A tyrosine on one of the target's loops was the most distinctive residue of this site, with side chains from both ends of the binder gathered against it. Nearby lay a patch of aromatic and aliphatic residues on the target's strands and a helix bearing glutamates. The target was an SMI1/KNR4 family protein from Leptolyngbya sp. GGD, possibly a single domain of it, and the binder was a helical miniprotein of 68 residues.

Target sequence: MYLDRSKERFQQLLERAEKPLWFQPCTPSEIDELTKFLTLPLSKAYEELLLWVGHGCEVFESYRGHFSSSDGVNLQDLALEMMQESEFSDTLPEDAIVFWILDQDFSFAFIRASEGDNPPVHFFSEIEPDQNGQFRSHPHFEWNFSPNLDEFCLPWIDNYIANFTSIT

Starting binder: PTREEIEAAVEELEAMGLTEEEQIEILRRGGAVRGLDVTEKKARRMMRHPYPKEMVADAYITIKRAEQ

Structure prediction before any mutation:
Amino acid sequence: MYLDRSKERFQQLLERAEKPLWFQPCTPSEIDELTKFLTLPLSKAYEELLLWVGHGCEVFESYRGHFSSSDGVNLQDLALEMMQESEFSDTLPEDAIVFWILDQDFSFAFIRASEGDNPPVHFFSEIEPDQNGQFRSHPHFEWNFSPNLDEFCLPWIDNYIANFTSIT
Amino acid sequence: PTREEIEAAVEELEAMGLTEEEQIEILRRGGAVRGLDVTEKKARRMMRHPYPKEMVADAYITIKRAEQ
Repeated sequence: MYLDRSKERFQQLLERAEKPLWFQPCTPSEIDELTKFLTLPLSKAYEELLLWVGHGCEVFESYRGHFSSSDGVNLQDLALEMMQESEFSDTLPEDAIVFWILDQDFSFAFIRASEGDNPPVHFFSEIEPDQNGQFRSHPHFEWNFSPNLDEFCLPWIDNYIANFTSIT
Repeated sequence: PTREEIEAAVEELEAMGLTEEEQIEILRRGGAVRGLDVTEKKARRMMRHPYPKEMVADAYITIKRAEQ
């Protein structure tokens, strides 16, 4: 499977937590509806992600990030709105599938339907850090931000474990 | 900020009974502290986020830390 490392790490977190951590998969019917809505084939790795945590989970859904389009939030429309409002001169690829709005709506992550079963993750950001920990406005794409979804998700799980001091 | 800090700030802000306009102002001031021009339109989009109270809390903590 494409997300084995992330799933294993998440399972370890679930087993160590003092209280149940929430997560909600999409159903196959919801994935079919998403495919019809996007009019794009879903990469196998992304389908695996949706069947695992497609409605979100405690690790991926927070005030820092909005995950999943299944609960009435259209991530494609939000991403396009972000690009338009920043007056970005380039366009989102026609085969882009946005799966995560990040950094308090200053960034988003997407994959491309044409890039195979386990595609790289691309990133858009309205901002970039300077040397002093401040930010400046700089709308840009960051292509090939991660080599695949598994590598993209793992740091979020690791950061949650590092910051969740009550689970030992 | 830690999860605990965010949760504490959310409780504090809820006790204040802030209007949406007051919360938007906090978001814009927090952005300004970070060197960002958070426009009114972007702040209103942030208020439609699934966790808007936590976003306002993060901005509030940012402002408080800059005042120290």

All structures and binding outcomes here were computational estimates, and none was measured. Each variant was made from the working design, the best one up to that point, and compared with it.

The first variant carried P1M, at the binder's N-terminus, where proline had only grazed target Y63 and R64. Computed binding stayed about level, and the change was not kept. Methionine brushed target R64 and F164, while binder R45 picked up contacts with target M82 and the backbone of D105. The longer side chain apparently found little to hold at this edge of the site.

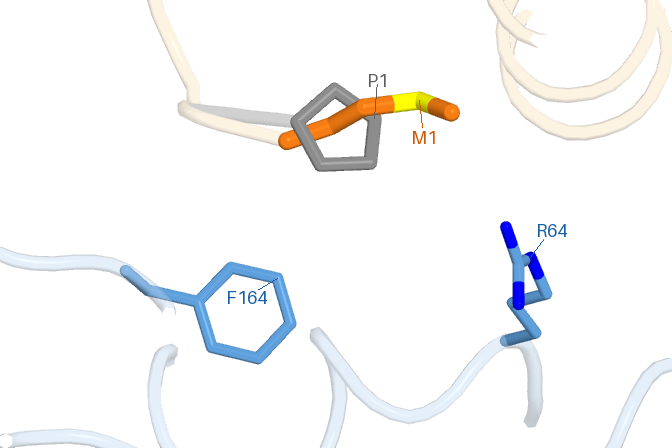
P1M near target R64 and F164, with the old binder laid onto the new pose; in the close-ups the old side chain is gray, the new one orange and the target's residues blue. The close-ups each come from a single predicted structure, whose polar contacts are dashed; a bond that most other predictions lack is treated as absent in the text.

V38L lengthened a residue in the loop before the binder's third helix, where valine rested against target F106. By the model, this variant was more likely to bind, and it became the working design. Leucine lay against the same ring, and its extra carbon may have filled the space there more snugly. Binder P1 gained a backbone hydrogen bond to target R64, while the salt bridges from binder K41 to target E85 and from binder D58 to target R64 were lost, so neither seemed essential.

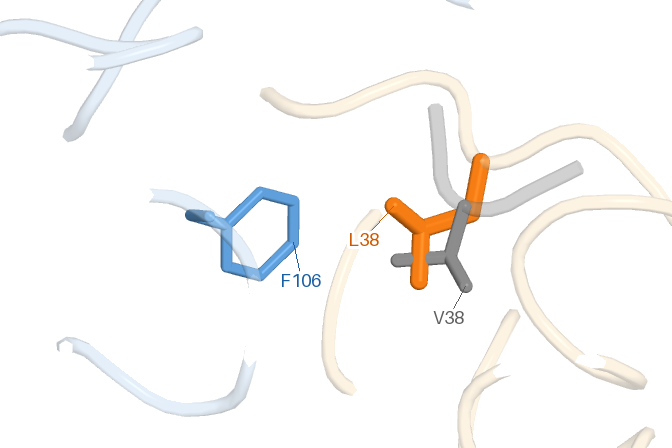
V38L beside target F106.

Y51Q replaced a binder loop tyrosine that lay across target E61, S62 and Y63. Computed binding fell sharply, and the change was dropped. The model could not place this variant with confidence, leaving no new contacts to read. Glutamine can form hydrogen bonds, but it probably could not replace the broad, flat surface of the ring.

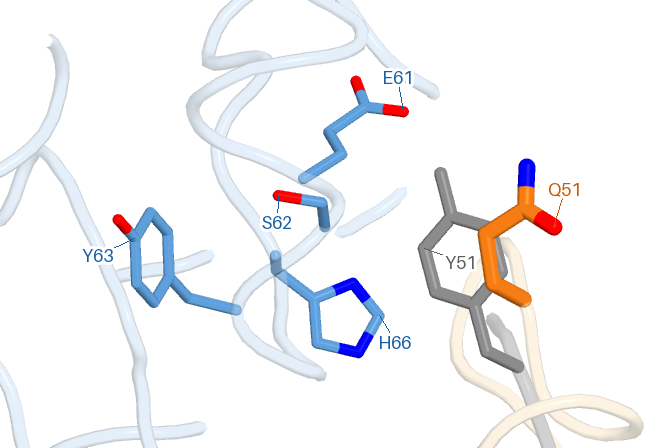
Y51Q with target E61, S62, Y63 and H66.

K42F and R48S came together in the binder's third helix. K42 had hydrogen-bonded to the backbone of target D105, leaned on F106 and formed a salt bridge with E126, while R48 had paired with target E81. The variant was far less likely to bind, by the model, and was set aside. No dependable pose emerged. Both changes removed a positive charge facing an acidic partner, a plausible cost, though their shares could not be separated.

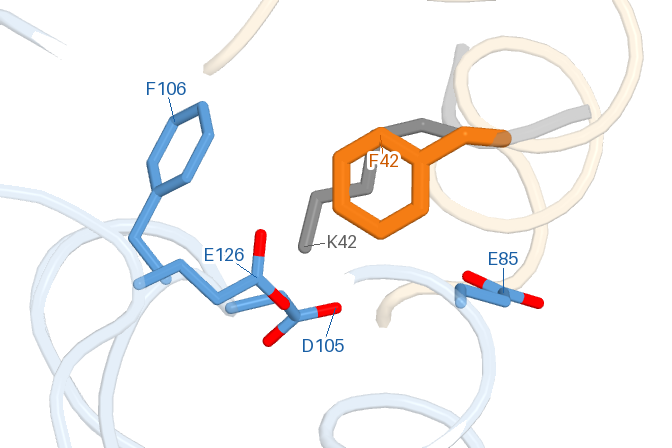
K42F near target E85, D105, F106 and E126, with the variant laid onto the earlier design's pose.

Y51K put lysine in place of the tyrosine covering target E61, S62 and Y63. Computed binding went down steeply, so tyrosine stayed. The variant's position on the target was uncertain. A positive charge might have been expected to suit E61, but a thin, flexible chain seemed a poor substitute for an aromatic ring on this loop.

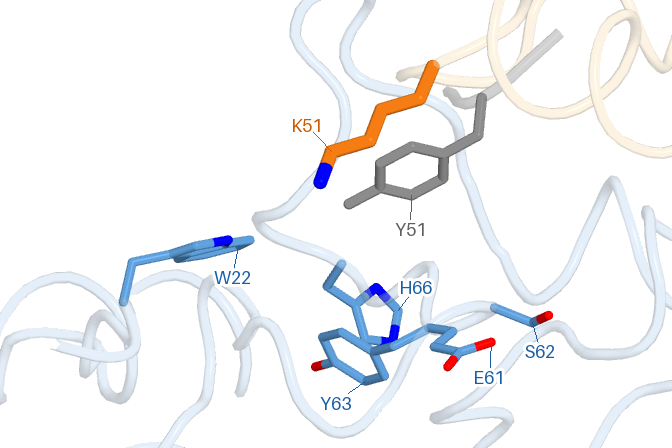
Y51K with target W22, E61, S62, Y63 and H66.

The next variant combined P1S and L36R. Binder P1 had made a backbone hydrogen bond to target R64, and L36 had nestled among target F106, I127, F135 and R136. The model rated the pair much less likely to bind, and neither was kept. There was no reliable complex to inspect. Arginine at 36 was the likelier culprit, since it would bring a charge into a largely hydrophobic patch beside another arginine, but it was not tested alone.

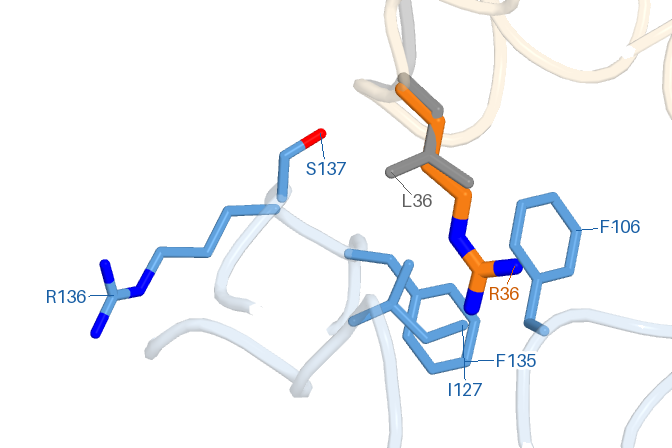
L36R among target F106, I127, F135, R136 and S137, with the variant laid onto the earlier design's pose.

H49F altered the loop after the binder's third helix, where histidine touched target Y63 and H66. A large drop in computed binding followed, and the change was discarded. The model did not settle on a trustworthy arrangement. Phenylalanine is larger than histidine and its ring has no hydrogen-bonding groups, which may have made it a poor fit for this partly polar spot.

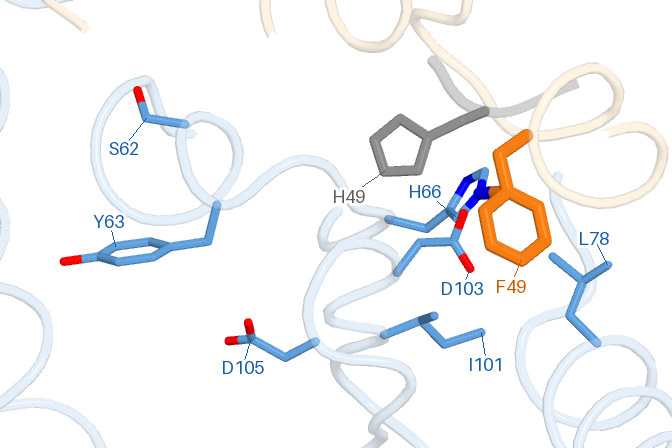
H49F with target S62, Y63, H66, L78, I101, D103 and D105.

E54P fell in the binder's fourth helix, at a glutamate that lay against target Y63. By the model, the variant was far less likely to bind, and it went no further. It could not be positioned reliably. Proline lacks the amide hydrogen used in helical hydrogen bonding, so it may have distorted a helix that also presented binder M55 and D58 to the same tyrosine.

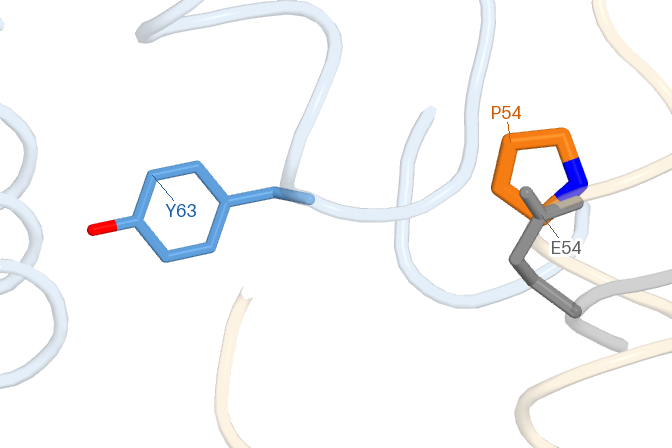
E54P beside target Y63.

K42H changed only the binder lysine that reached target F106, E126 and the backbone of D105. Computed binding dropped heavily, and lysine was retained. With no credible pose, the reason had to be inferred: histidine is shorter and mostly uncharged at neutral pH, so it probably could not both span the ring and pair with the glutamate. This showed that position 42 was sensitive even with R48 intact.

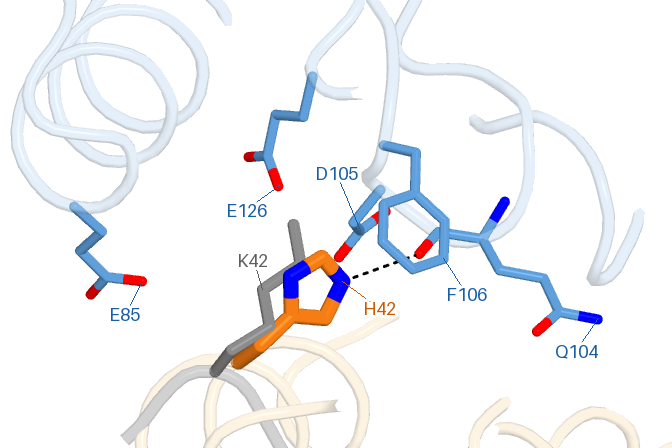
K42H with target E85, Q104, D105, F106 and E126.

E4M replaced a glutamate in the binder's first helix that made only glancing contact with target S166. The variant came out much less likely to bind, by the model, and was rejected. Its placement was unreliable, and the old contact did not explain so large an effect.

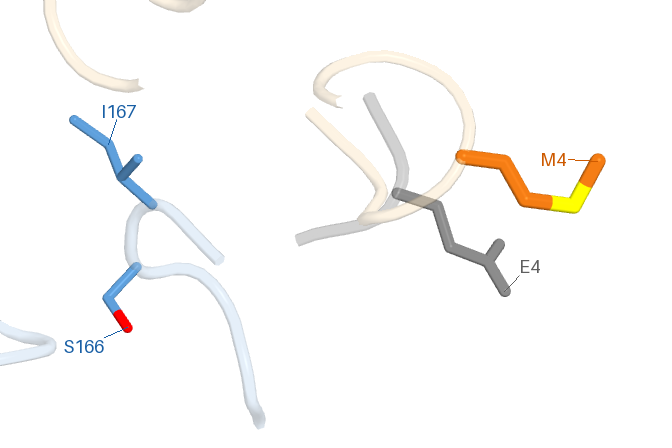
E4M near target S166 and I167.

I6V and R45D were tried together. Binder I6 had sat against target Y63, while R45 had lain along target L78 and formed salt bridges with E85 and E126. Computed binding went far down, and the working design was unchanged. The model offered no convincing complex. Aspartate at 45 would face acidic residues with a like charge, making repulsion a reasonable explanation, although the shortened side chain at 6 could also have contributed.

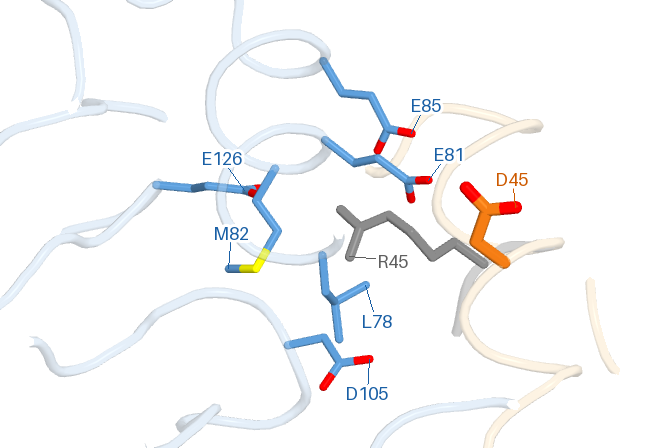
R45D with target L78, E81, M82, E85, D105 and E126, the variant laid onto the earlier design's pose.

R3W was paired with P50M. In the working design, binder R3 only skimmed target Y160, and P50 rested on target H66. This variant was less likely to bind, by the model, and was not adopted. Tryptophan settled against target Y63 and F164, but methionine made just light contact with E61 and H66. The new aromatic contacts may have been outweighed by the loss of proline's close fit and loop rigidity, though neither change was isolated.

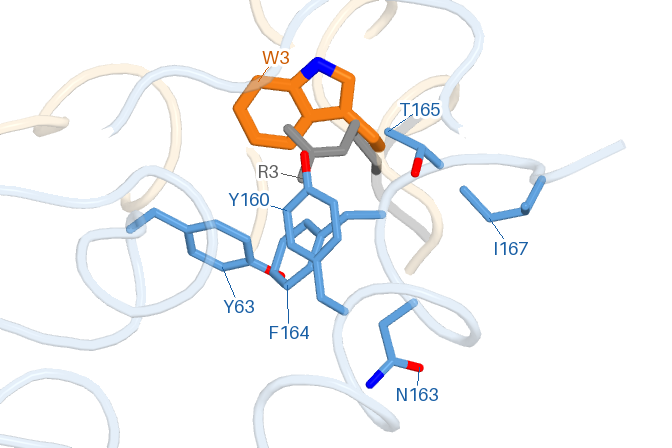
R3W with target Y63, Y160, N163, F164, T165 and I167.

D58N removed the charge from a fourth-helix aspartate that touched target Y63 and hydrogen-bonded to target Q104. Computed binding hardly moved, and aspartate was left in place. Asparagine preserved both interactions, although binder Y51 lost its contact with target Y63. Shape and hydrogen bonding therefore seemed to matter more than charge at this position.

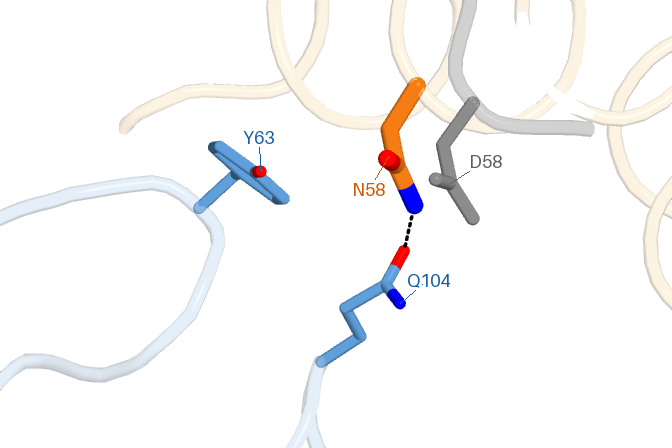
D58N with target Y63 and Q104.

R34M and H49N made up the next variant. Binder R34, in the second helix, had formed a backbone-to-backbone hydrogen bond with target F135, and H49 had touched target Y63 and H66. Computed binding rose greatly, and both changes entered the working design.

Methionine kept the backbone bond and added side-chain contact with F135. Asparagine hydrogen-bonded to the backbone of target Y63 and to D105, against which it also rested. Elsewhere, binder M46 met target F106, binder R45 lay closer against target E85, and binder D58 traded its hydrogen bond with target Q104 for one with Y63. A nonpolar chain on an aromatic ring and a small amide between polar partners both made chemical sense, and the amide offered bonds that phenylalanine at 49 could not. The gain nevertheless belonged to the pair.

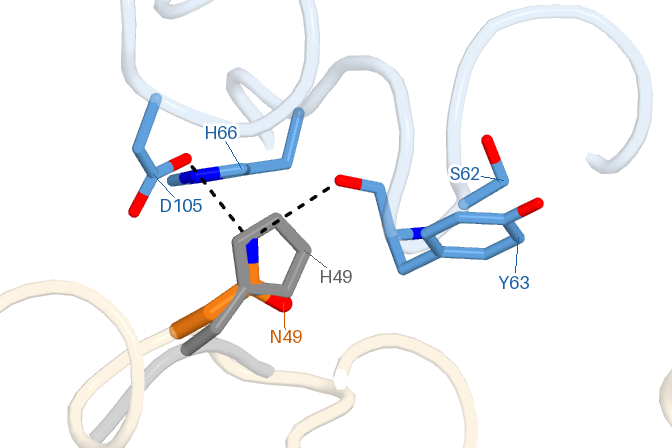
H49N with target S62, Y63, H66 and D105.

I6V returned alongside K42M. Binder I6 had been in contact with target Y63, and K42 with target F106, E126 and the D105 backbone. By the model, the combination was far less likely to bind, and it was abandoned. Valine only brushed target R64, and methionine scarcely reached E85 and E126. Binder N49, Y51 and E54 gained contacts with target R64, while binder P1 lost its bond to that residue and K41 and R45 lost their close fit against target E85. Methionine approximates lysine's length without its charge, so the result was consistent with a need for the amino group, though valine may have shared the blame.

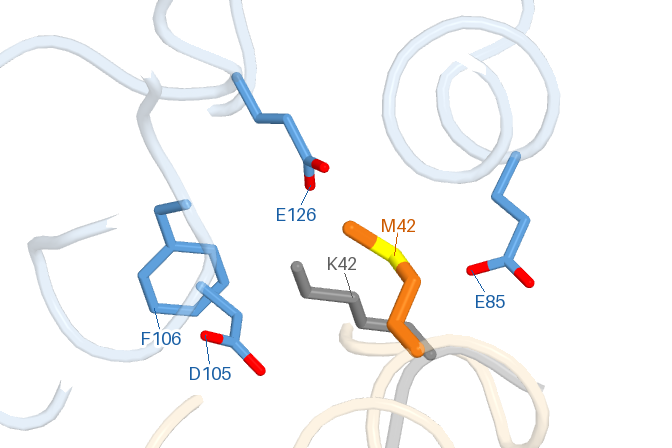
K42M with target E85, D105, F106 and E126.

P50F exchanged the binder proline resting on target H66 for an aromatic residue. Computed binding declined severely, and proline was kept. The pose was too uncertain to interpret. As with methionine here, a larger side chain on a freer backbone may have unsettled the loop that positioned binder residues 49 and 51.

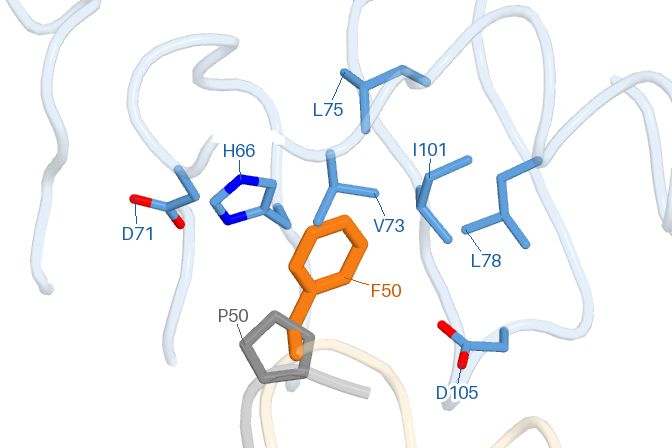
P50F with target H66, D71, V73, L75, L78, I101 and D105.

Y51L replaced the binder tyrosine, which by then hydrogen-bonded to target E61 as well as covering E61, S62 and Y63. The model judged this variant much less likely to bind, and it was not carried forward. Leucine made only faint contact with E61 and S62. Binder M55 gained contact with target R64 and binder D58 regained its bond to target Q104, but binder I6 and N49 lost their links to target Y63, and P1 its bond to R64. Since polar, charged and aliphatic replacements had all fared poorly, the ring, perhaps with its hydroxyl, appeared to be what this position needed.

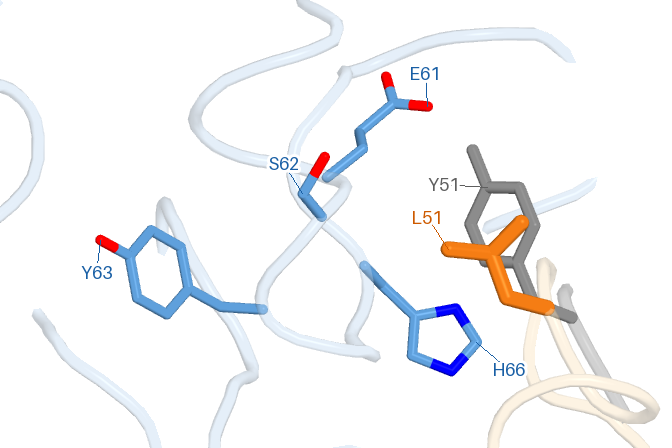
Y51L with target E61, S62, Y63 and H66.

The best design overall carried V38L, R34M and H49N. By the model, it was far more likely to bind than the starting binder, and its interface was predicted with confidence.

Final binder: PTREEIEAAVEELEAMGLTEEEQIEILRRGGAVMGLDLTEKKARRMMRNPYPKEMVADAYITIKRAEQ

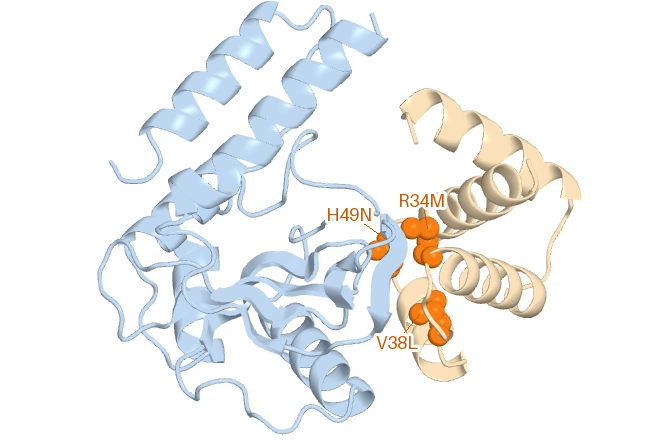
The whole final complex, with the target pale blue, the binder pale orange and the side chains that differ from the start as orange spheres.

The predictions favored a binder that enclosed target Y63 and its loop, using I6, E54, M55 and D58 around the tyrosine, a small polar asparagine at 49, proline at 50 and tyrosine at 51. On the patch formed by target F106, I127 and F135, they favored nonpolar side chains: binder M34, L36, L38 and M46. Of the adopted changes, only leucine at 38 was shown to help computed binding by itself. Facing target E81, E85 and E126, they favored long, positively charged side chains at binder 42, 45 and 48, with the firmest evidence for lysine at 42.

Methionine at binder 1 and asparagine at 58 were tolerated without predicted benefit. The model disfavored phenylalanine at 49 or 50, every replacement tried for Y51, proline at 54 and, for unclear reasons, methionine at 4. Paired changes also warned against putting a charge at 36, shortening I6, or removing or reversing the positive charges of the third helix.